# Designing a nanobody against a putative zinc protease domain

The target is a putative ATP-dependent zinc protease domain-containing protein from the DPANN group.

Target sequence: MGEYKTLNGKILIGLTEKVNIEHDNGKKNVIAKIDTGATKSSIDTNLAAELRLGPVIKSKLVKSAHGSKLRPIIEATIELAGKNIKSEFTLADRDHMKYRILIGQNILRNGFLIDPGK

Starting nanobody, numbered sequentially along the chain: QVQLVETGGGLVQPGGSLRLSCTASGFTITVKLMHWVRQAPGKGLEWLSSILAGLNWTSYADSVKGRFTISRDNAKNTLYLQMNSLQPDDTAVYFCARDRVGDDSGSHYYWGQGTQVTVSS

In silico complex, binder last:
């Protein structure tokens, strides 16, 4: 467990954090983007396949100006700042993005505060 | 460069079958979330089916469930849509698409040029 500051019982984290993703053969350490503007957390489809995460437990069809979009959803357990959290993640193609994992509100509500200066 | 090329469209009688192909270049389809969508004349885009082959997962819109089957051939880097029991309201331009997250955290699709399917007597 790394050293993390707390404030009012909540763990201070930065705009990016190292996380461990649990999978059948152990844990995978990756750097995740911390995104207070995202309602749901997300994992890159290639990373999910590499780690054999899943199964897909549901999907969400979201209508937009450009038509309907389908997003598969899995459960996965991550370790963030020493805390193990089992939660839902959408699967999306993040191969072109700097961070393959995005941590959103559904995880951040589990006792975290964000310090952009960290 | 990412490219998607749809083929296999054409004219078919009601009740008939067609298989559409979508050949990808610039990426490997097995680890991407891939879709088939269509656009009927004068209408918006309609999602039909998705595949995430690396997780052995597929999904279908209710309107095509049981009639359409999404599949792929990894060696040819090609996505397929088998369409059976076609009816006139299946007439549309059919597109394959790769969904990816955009810079604005929204979805962006890579699209092919589409292939026309016409179901008519």
């Amino acid at each position: 467990m790394g050293e993390y500051k707390t404030l009012n019982g909540k763990i201070l984290i930065g705009l990016t954090e190292k996380v461990n993703i649990e999978h059948d053969n152990g844990k995978k350490n990756v750097i995740a983007k911390i995104d207070t503007g995202a309602t749901k957390s997300s994992i890159d489809t290639n990373l999910a396949a590499e780690l054999r995460l899943g199964p897909v437990i549901k999907s969400k069809l979201v209508k937009s100006a450009h038509g309907s979009k389908l997003r598969p959803i899995i459960e996965a357990t991550i370790e963030l700042a020493g805390k193990n959290i089992k939660s839902e993640f959408t699967l999306a193609d993040r191969d072109h993005m700097k961070y393959r994992i995005l941590i959103g509100q559904n995880i951040l509500r589990n006792g975290f505060l964000i310090d952009p200066g960290k | 460069q990412v490219q998607l090329v749809e083929t296999g469209g054409g004219l078919v009688q009601p009740g008939g079958s067609l298989r559409l192909s979508c050949t990808a270049s610039g990426f490997t389809i097995t680890v991407k979330l891939m879709h088939w969508v269509r656009q009927a004349p004068g209408k918006g885009l309609e999602w039909l089916s998705s595949i995430l082959a690396g997780l052995n997962w597929t999904s279908y819109a209710d309107s095509v469930k049981g009639r359409f089957t999404i599949s792929r051939d990894n060696a040819k880097n090609t996505l397929y849509l088998q369409m059976n029991s076609l009816q006139p309201d299946d007439t549309a331009v059919y597109f394959c698409a790769r969904d990816r997250v955009g810079d604005d955290s929204g979805s962006h699709y890579y699209w092919g040029q589409g292939t026309q399917v016409t179901v008519s007597s």

All structures and changes in binding described here are computed predictions, not laboratory observations.

## Step 1: V101->K

In the binder's CDR3 loop, V101 rests against target A92, and its backbone hydrogen-bonds to target D93 and H96. What happens if a long, charged lysine takes its place?

Result: The modelled interaction gets weaker, and valine stays. The variant has no reliably predicted position on the target, so its contacts are unknown. Lysine may be hard to accommodate where the two backbones run so close.

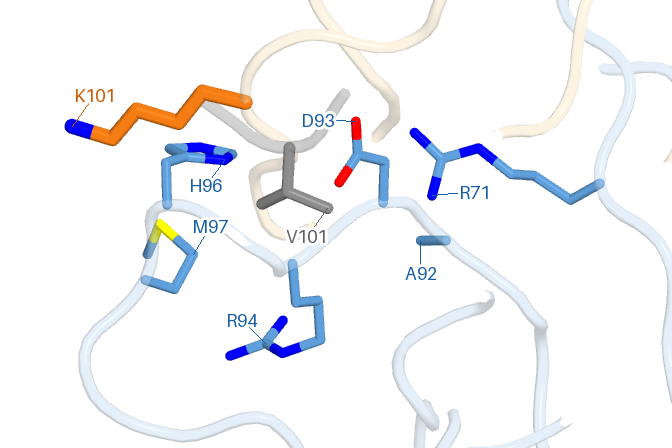
V101->K laid onto the earlier pose near target A92, D93 and H96, with the old side chain gray, the new one orange and target residues blue. In every panel, a dashed line is a polar contact in that particular model; some don't hold up in repeat predictions, and the text doesn't count them.

## Step 2: S105->H

Binder S105, also in CDR3, makes no lasting contact with the target. Does a larger histidine make a difference?

Result: The prediction is essentially unchanged, so the working design keeps serine. Histidine only grazes target D35 and L102, probably too lightly to matter, while binder W57 stops packing against target S59.

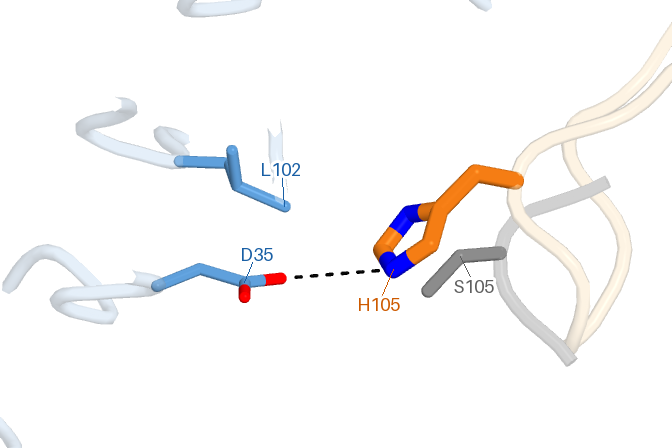
S105->H with target D35 and L102.

## Step 3: R100->K

Binder R100 in CDR3 lies against target loop residues D93 and H96 and hydrogen-bonds to H96. How does lysine, another positive residue, compare?

Result: The two come out about level, and arginine stays. Lysine just brushes target D93, and binder V101 loses its backbone bond to that residue, while binder D99 gains packing against target K69. The shared positive charge may matter more than arginine's particular contacts.

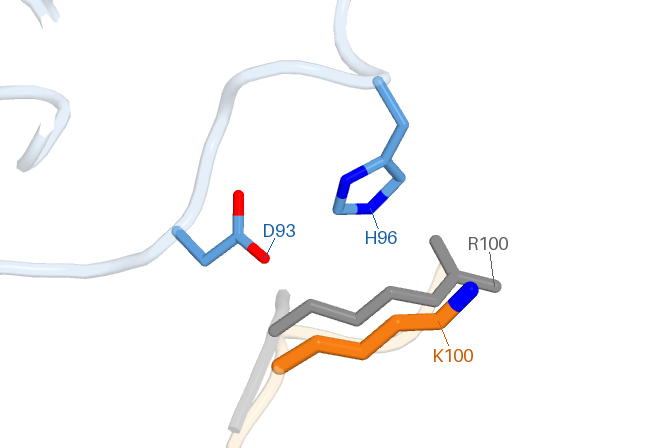
R100->K with target D93 and H96.

## Step 4: L55->F

In CDR2, binder L55 touches A48 on a target helix. What does an aromatic ring do here?

Result: Phenylalanine comes out ahead in the prediction and enters the working design. It keeps target A48 and also reaches A49, V56 and L91, suggesting that the broad ring covers this nonpolar patch more fully. Elsewhere, binder V31, L45 and W47 gain contact with target A49, H66 and K69, respectively, while binder W47 loses packing with target L70 and binder S107 with target K69.

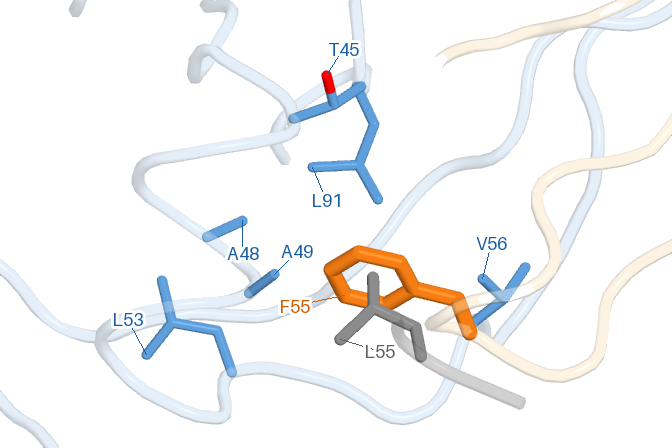
L55->F with target A48, A49, V56 and L91.

## Step 5: L52->T

In the working design, L52 of CDR2 sits against target T45 and L91. How does a shorter, more polar threonine fare?

Result: It comes out behind in the prediction, so leucine remains. Threonine makes only a glancing contact with target V56, and the binder shifts. Binder V31 and W57 lose their hydrogen bonds to target T45 and S59, although CDR3 picks up some packing. Leucine's nonpolar bulk probably helps seat the binder.

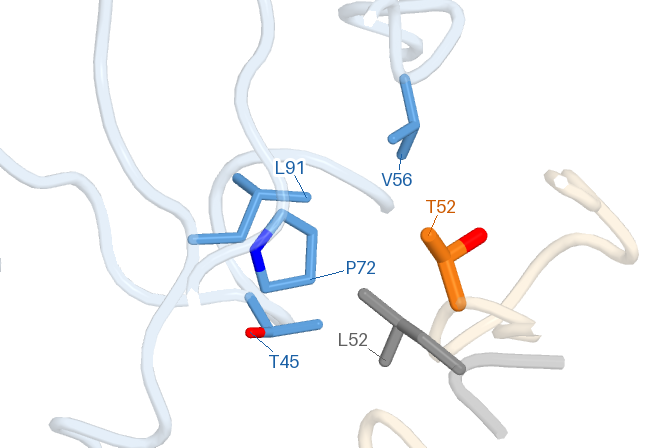
L52->T with target T45, V56, P72 and L91.

## Step 6: D99->E

Binder D99 in CDR3 forms a salt bridge with K69 on a target strand. Glutamate carries the same charge on a side chain one carbon longer. Does the length matter?

Result: The modelled interaction gets much stronger, and E99 joins F55 in the working design. Glutamate forms salt bridges with both target K69 and R71, so the likely benefit is enough reach to engage them together. Binder W47 also regains target L70, while binder V31 loses target A49 and binder F55 loses target V56.

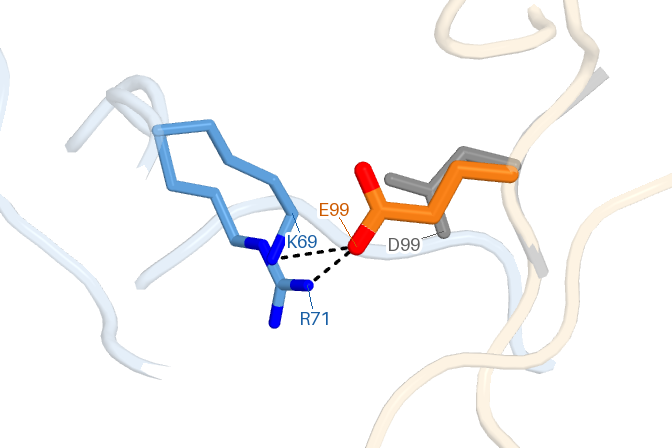
D99->E with target K69 and R71.

## Step 7: W57->I

Binder W57 in CDR2 spreads across target V56, L70, R71 and P72 and hydrogen-bonds to target S59. What follows from a change to compact, nonpolar isoleucine?

Result: The variant falls behind in the prediction, and tryptophan stays. Of those partners, isoleucine keeps only V56. Binder L33 and L52 pick up target L70 and P72, respectively, but apparently cannot make up for the wide ring and its hydrogen bond.

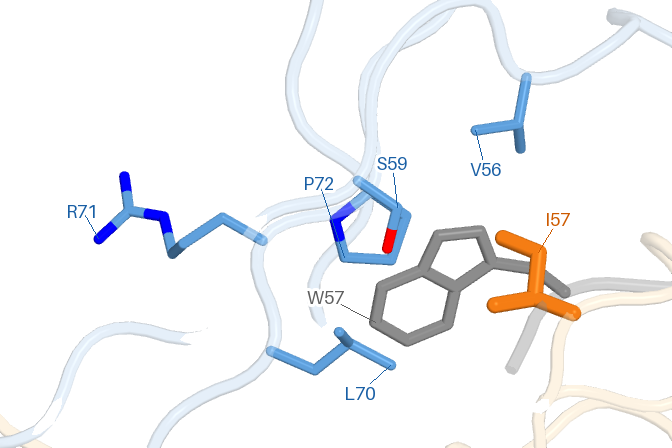
W57->I with target V56, S59, L70, R71 and P72.

## Step 8: R100->H

Binder R100 still touches target D93 and H96, with a hydrogen bond to the latter. What should we expect from histidine?

Result: The modelled interaction weakens, so arginine is retained. Histidine makes the same local contacts, which therefore do not explain the outcome, though binder Y109 loses its packing against target H66. Since lysine is tolerated and histidine is mostly neutral, a positive charge near target D93 may be what counts.

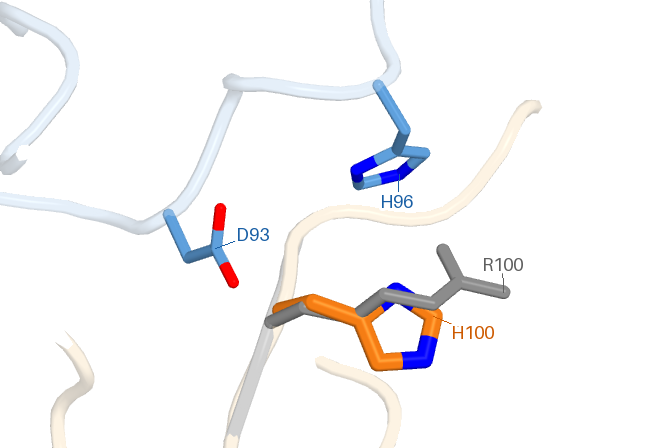
R100->H with target D93 and H96.

## Step 9: W57->F

Return to binder W57, with its hydrogen bond to target S59 and its packing against V56, L70, R71 and P72. How does a different aromatic residue compare?

Result: Phenylalanine comes out behind in the prediction and is set aside. It touches target V56, S59, L70 and P72, but misses R71 and cannot donate the hydrogen bond. Taken with isoleucine, this suggests that the site favors tryptophan's size, its ring NH, or both.

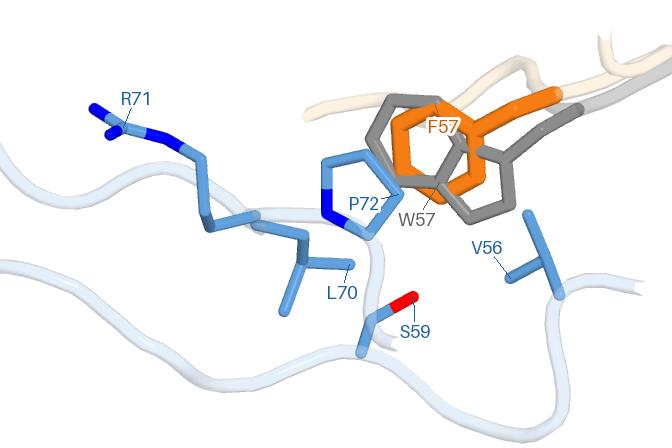
W57->F with target V56, S59, L70, R71 and P72.

## Step 10: Y109->A

Binder Y109 in CDR3 leans on target H66 and hydrogen-bonds to target K69. What happens when its side chain is cut back to a methyl group?

Result: The modelled interaction gets much weaker, and the working design keeps tyrosine. Both contacts disappear, the binder shifts, and its V101 loses touch with target R94. A109 forms a backbone hydrogen bond with target S68, but this seems a poor substitute for a ring and hydroxyl that may anchor CDR3.

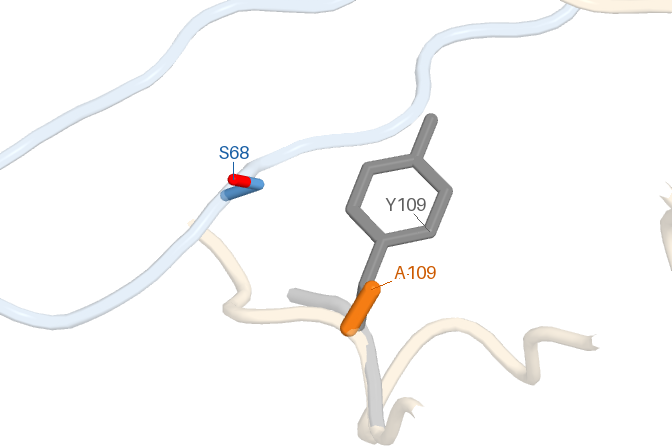
Y109->A beside target S68, with the old binder laid onto the new pose.

## Step 11: F55->R

Binder F55 now covers target A48, A49 and L91. Arginine is also large, with a flat, charged tip. How does it fare on this surface?

Result: It comes out far behind in the prediction, leaving F55 in place. No dependable arrangement of the complex emerges, so there are no new contacts to interpret. A plausible reason is the cost of burying a charge against nonpolar side chains.

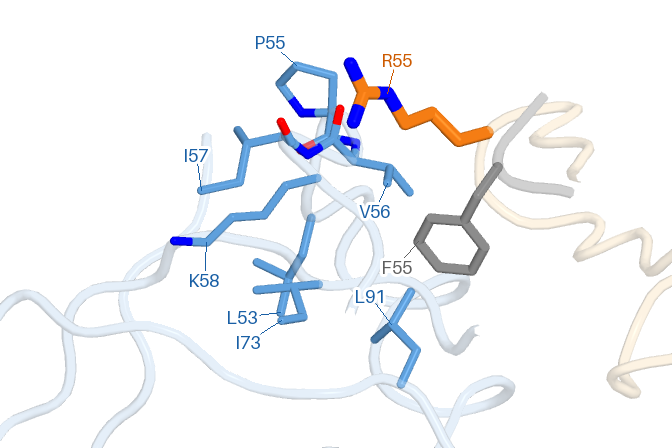
F55->R laid onto the earlier pose, with target L53, V56 and L91.

## Step 12: V101->N

Binder V101 now touches target R94, while its backbone hydrogen-bonds to target D93 and H96. What about asparagine, similar in size but polar?

Result: With asparagine the modelled interaction gets weaker, and valine stays. The backbone bonds give way to faint contacts with target D93, H96 and M97. As with lysine, a polar side chain may disturb the close fit between the loops.

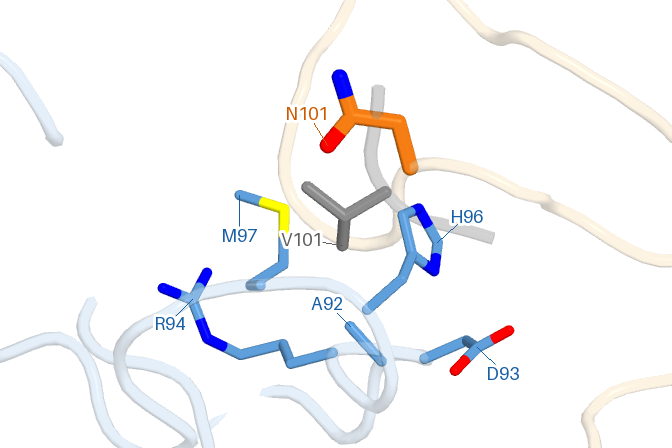
V101->N with target D93, R94, H96 and M97.

## Step 13: V101->A

Start again from binder V101, with its packing against target R94 and backbone bonds to D93 and H96. Where does the smaller alanine land?

Result: It finishes about even in the prediction, and the change is not carried forward. Alanine keeps the backbone bonds without the R94 packing, and binder W47 loses target L70. Across these variants, a small nonpolar side chain that lets the backbones meet appears sufficient.

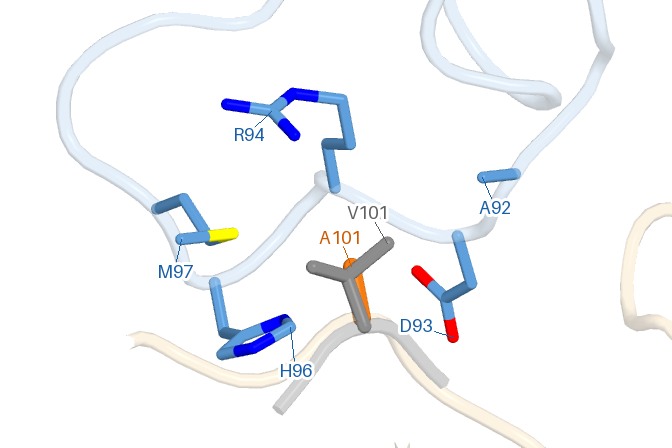
V101->A with target A92, D93, R94 and H96.

## Step 14: F55->M

Consider binder F55 on target A48, A49 and L91 again. What does a flexible, nonpolar methionine do in place of the ring?

Result: The modelled interaction gets weaker, so phenylalanine remains. Methionine touches the same residues, and contacts alone do not account for the difference. Because leucine also trails phenylalanine, a rigid, flat ring may fit this patch more snugly than either chain.

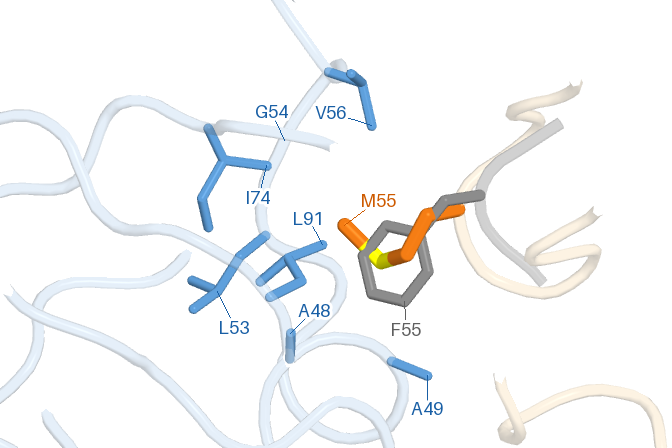
F55->M with target A48, A49, V56 and L91.

## Step 15: S107->T

Binder S107 in CDR3 hydrogen-bonds to target R71. Threonine keeps the hydroxyl and adds a methyl group. Does that alter the outcome?

Result: The modelled interaction holds roughly steady, and serine stays. Threonine only skims target K69 and R71, without the hydrogen bond. That bond may contribute little, perhaps because binder E99 already engages target R71.

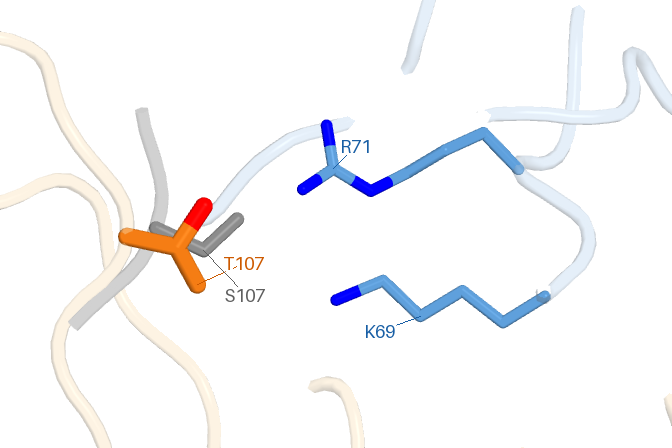
S107->T with target K69 and R71.

## Step 16: G54->A

Binder G54, next to F55 in CDR2, has no consistent contact with the target. What comes of giving it a methyl side chain?

Result: Alanine comes out ahead in the prediction and joins the working design. It only brushes target A49, but neighboring binder F55 regains target V56, while binder W47 loses target L70. Alanine restricts the backbone more than glycine, so it may steady the loop and help position the ring.

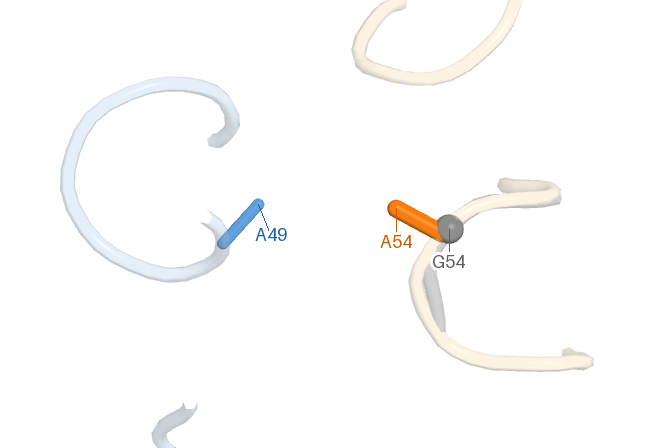
G54->A with target A49.

## Step 17: D103->E

Binder D103 in CDR3 lies just within reach of target M97. What does lengthening this acidic side chain do?

Result: The prediction hardly moves, and aspartate stays. Glutamate settles against target M97 but forms no salt bridge, which may be why extra length matters less here than at binder position 99.

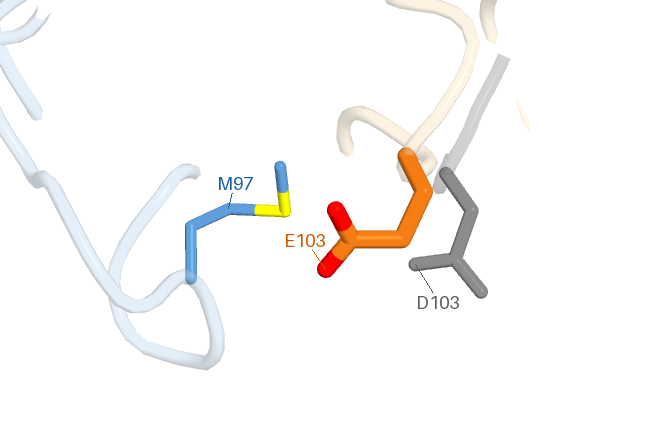
D103->E with target M97.

## The resulting design

The best design in the series carries G54->A + L55->F + D99->E. It comes out far ahead of the start in the prediction, and its interface is modelled with confidence.

Final sequence: QVQLVETGGGLVQPGGSLRLSCTASGFTITVKLMHWVRQAPGKGLEWLSSILAAFNWTSYADSVKGRFTISRDNAKNTLYLQMNSLQPDDTAVYFCARERVGDDSGSHYYWGQGTQVTVSS

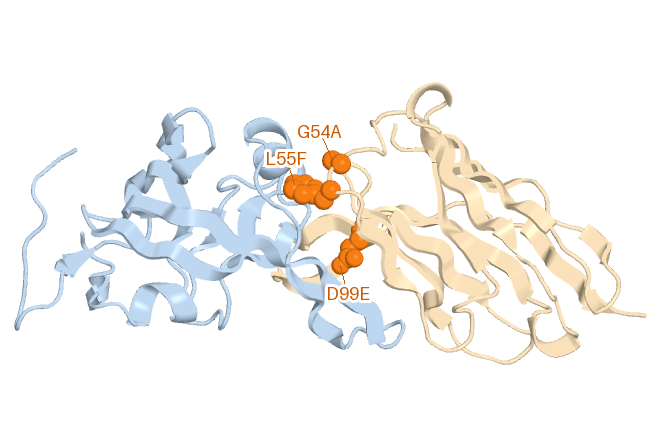
The whole final complex, with the target pale blue, the binder pale orange and the side chains from G54->A + L55->F + D99->E as orange spheres.

## What does this target want from a binder?

In CDR2, the predictions favor broad nonpolar coverage. Binder F55 suits the target patch of A48, A49, V56 and L91, with alanine preferred to glycine beside it at position 54. Binder L52 meets target T45 and L91, and binder W57 spans target V56, L70, R71 and P72 while hydrogen-bonding to target S59.

In CDR3, they favor glutamate at 99 to reach target K69 and R71, tyrosine at 109 for target H66 and K69, a positive residue at 100, and valine or alanine at 101 against the target's D93 loop. Binder K32 and R98 also form modelled salt bridges with that loop, though no step tests them.

The predictions argue against arginine or methionine at binder position 55, smaller side chains at 52, 57 or 109, histidine at 100, and lysine or asparagine at 101. The changes tried at 103, 105 and 107 make little predicted difference.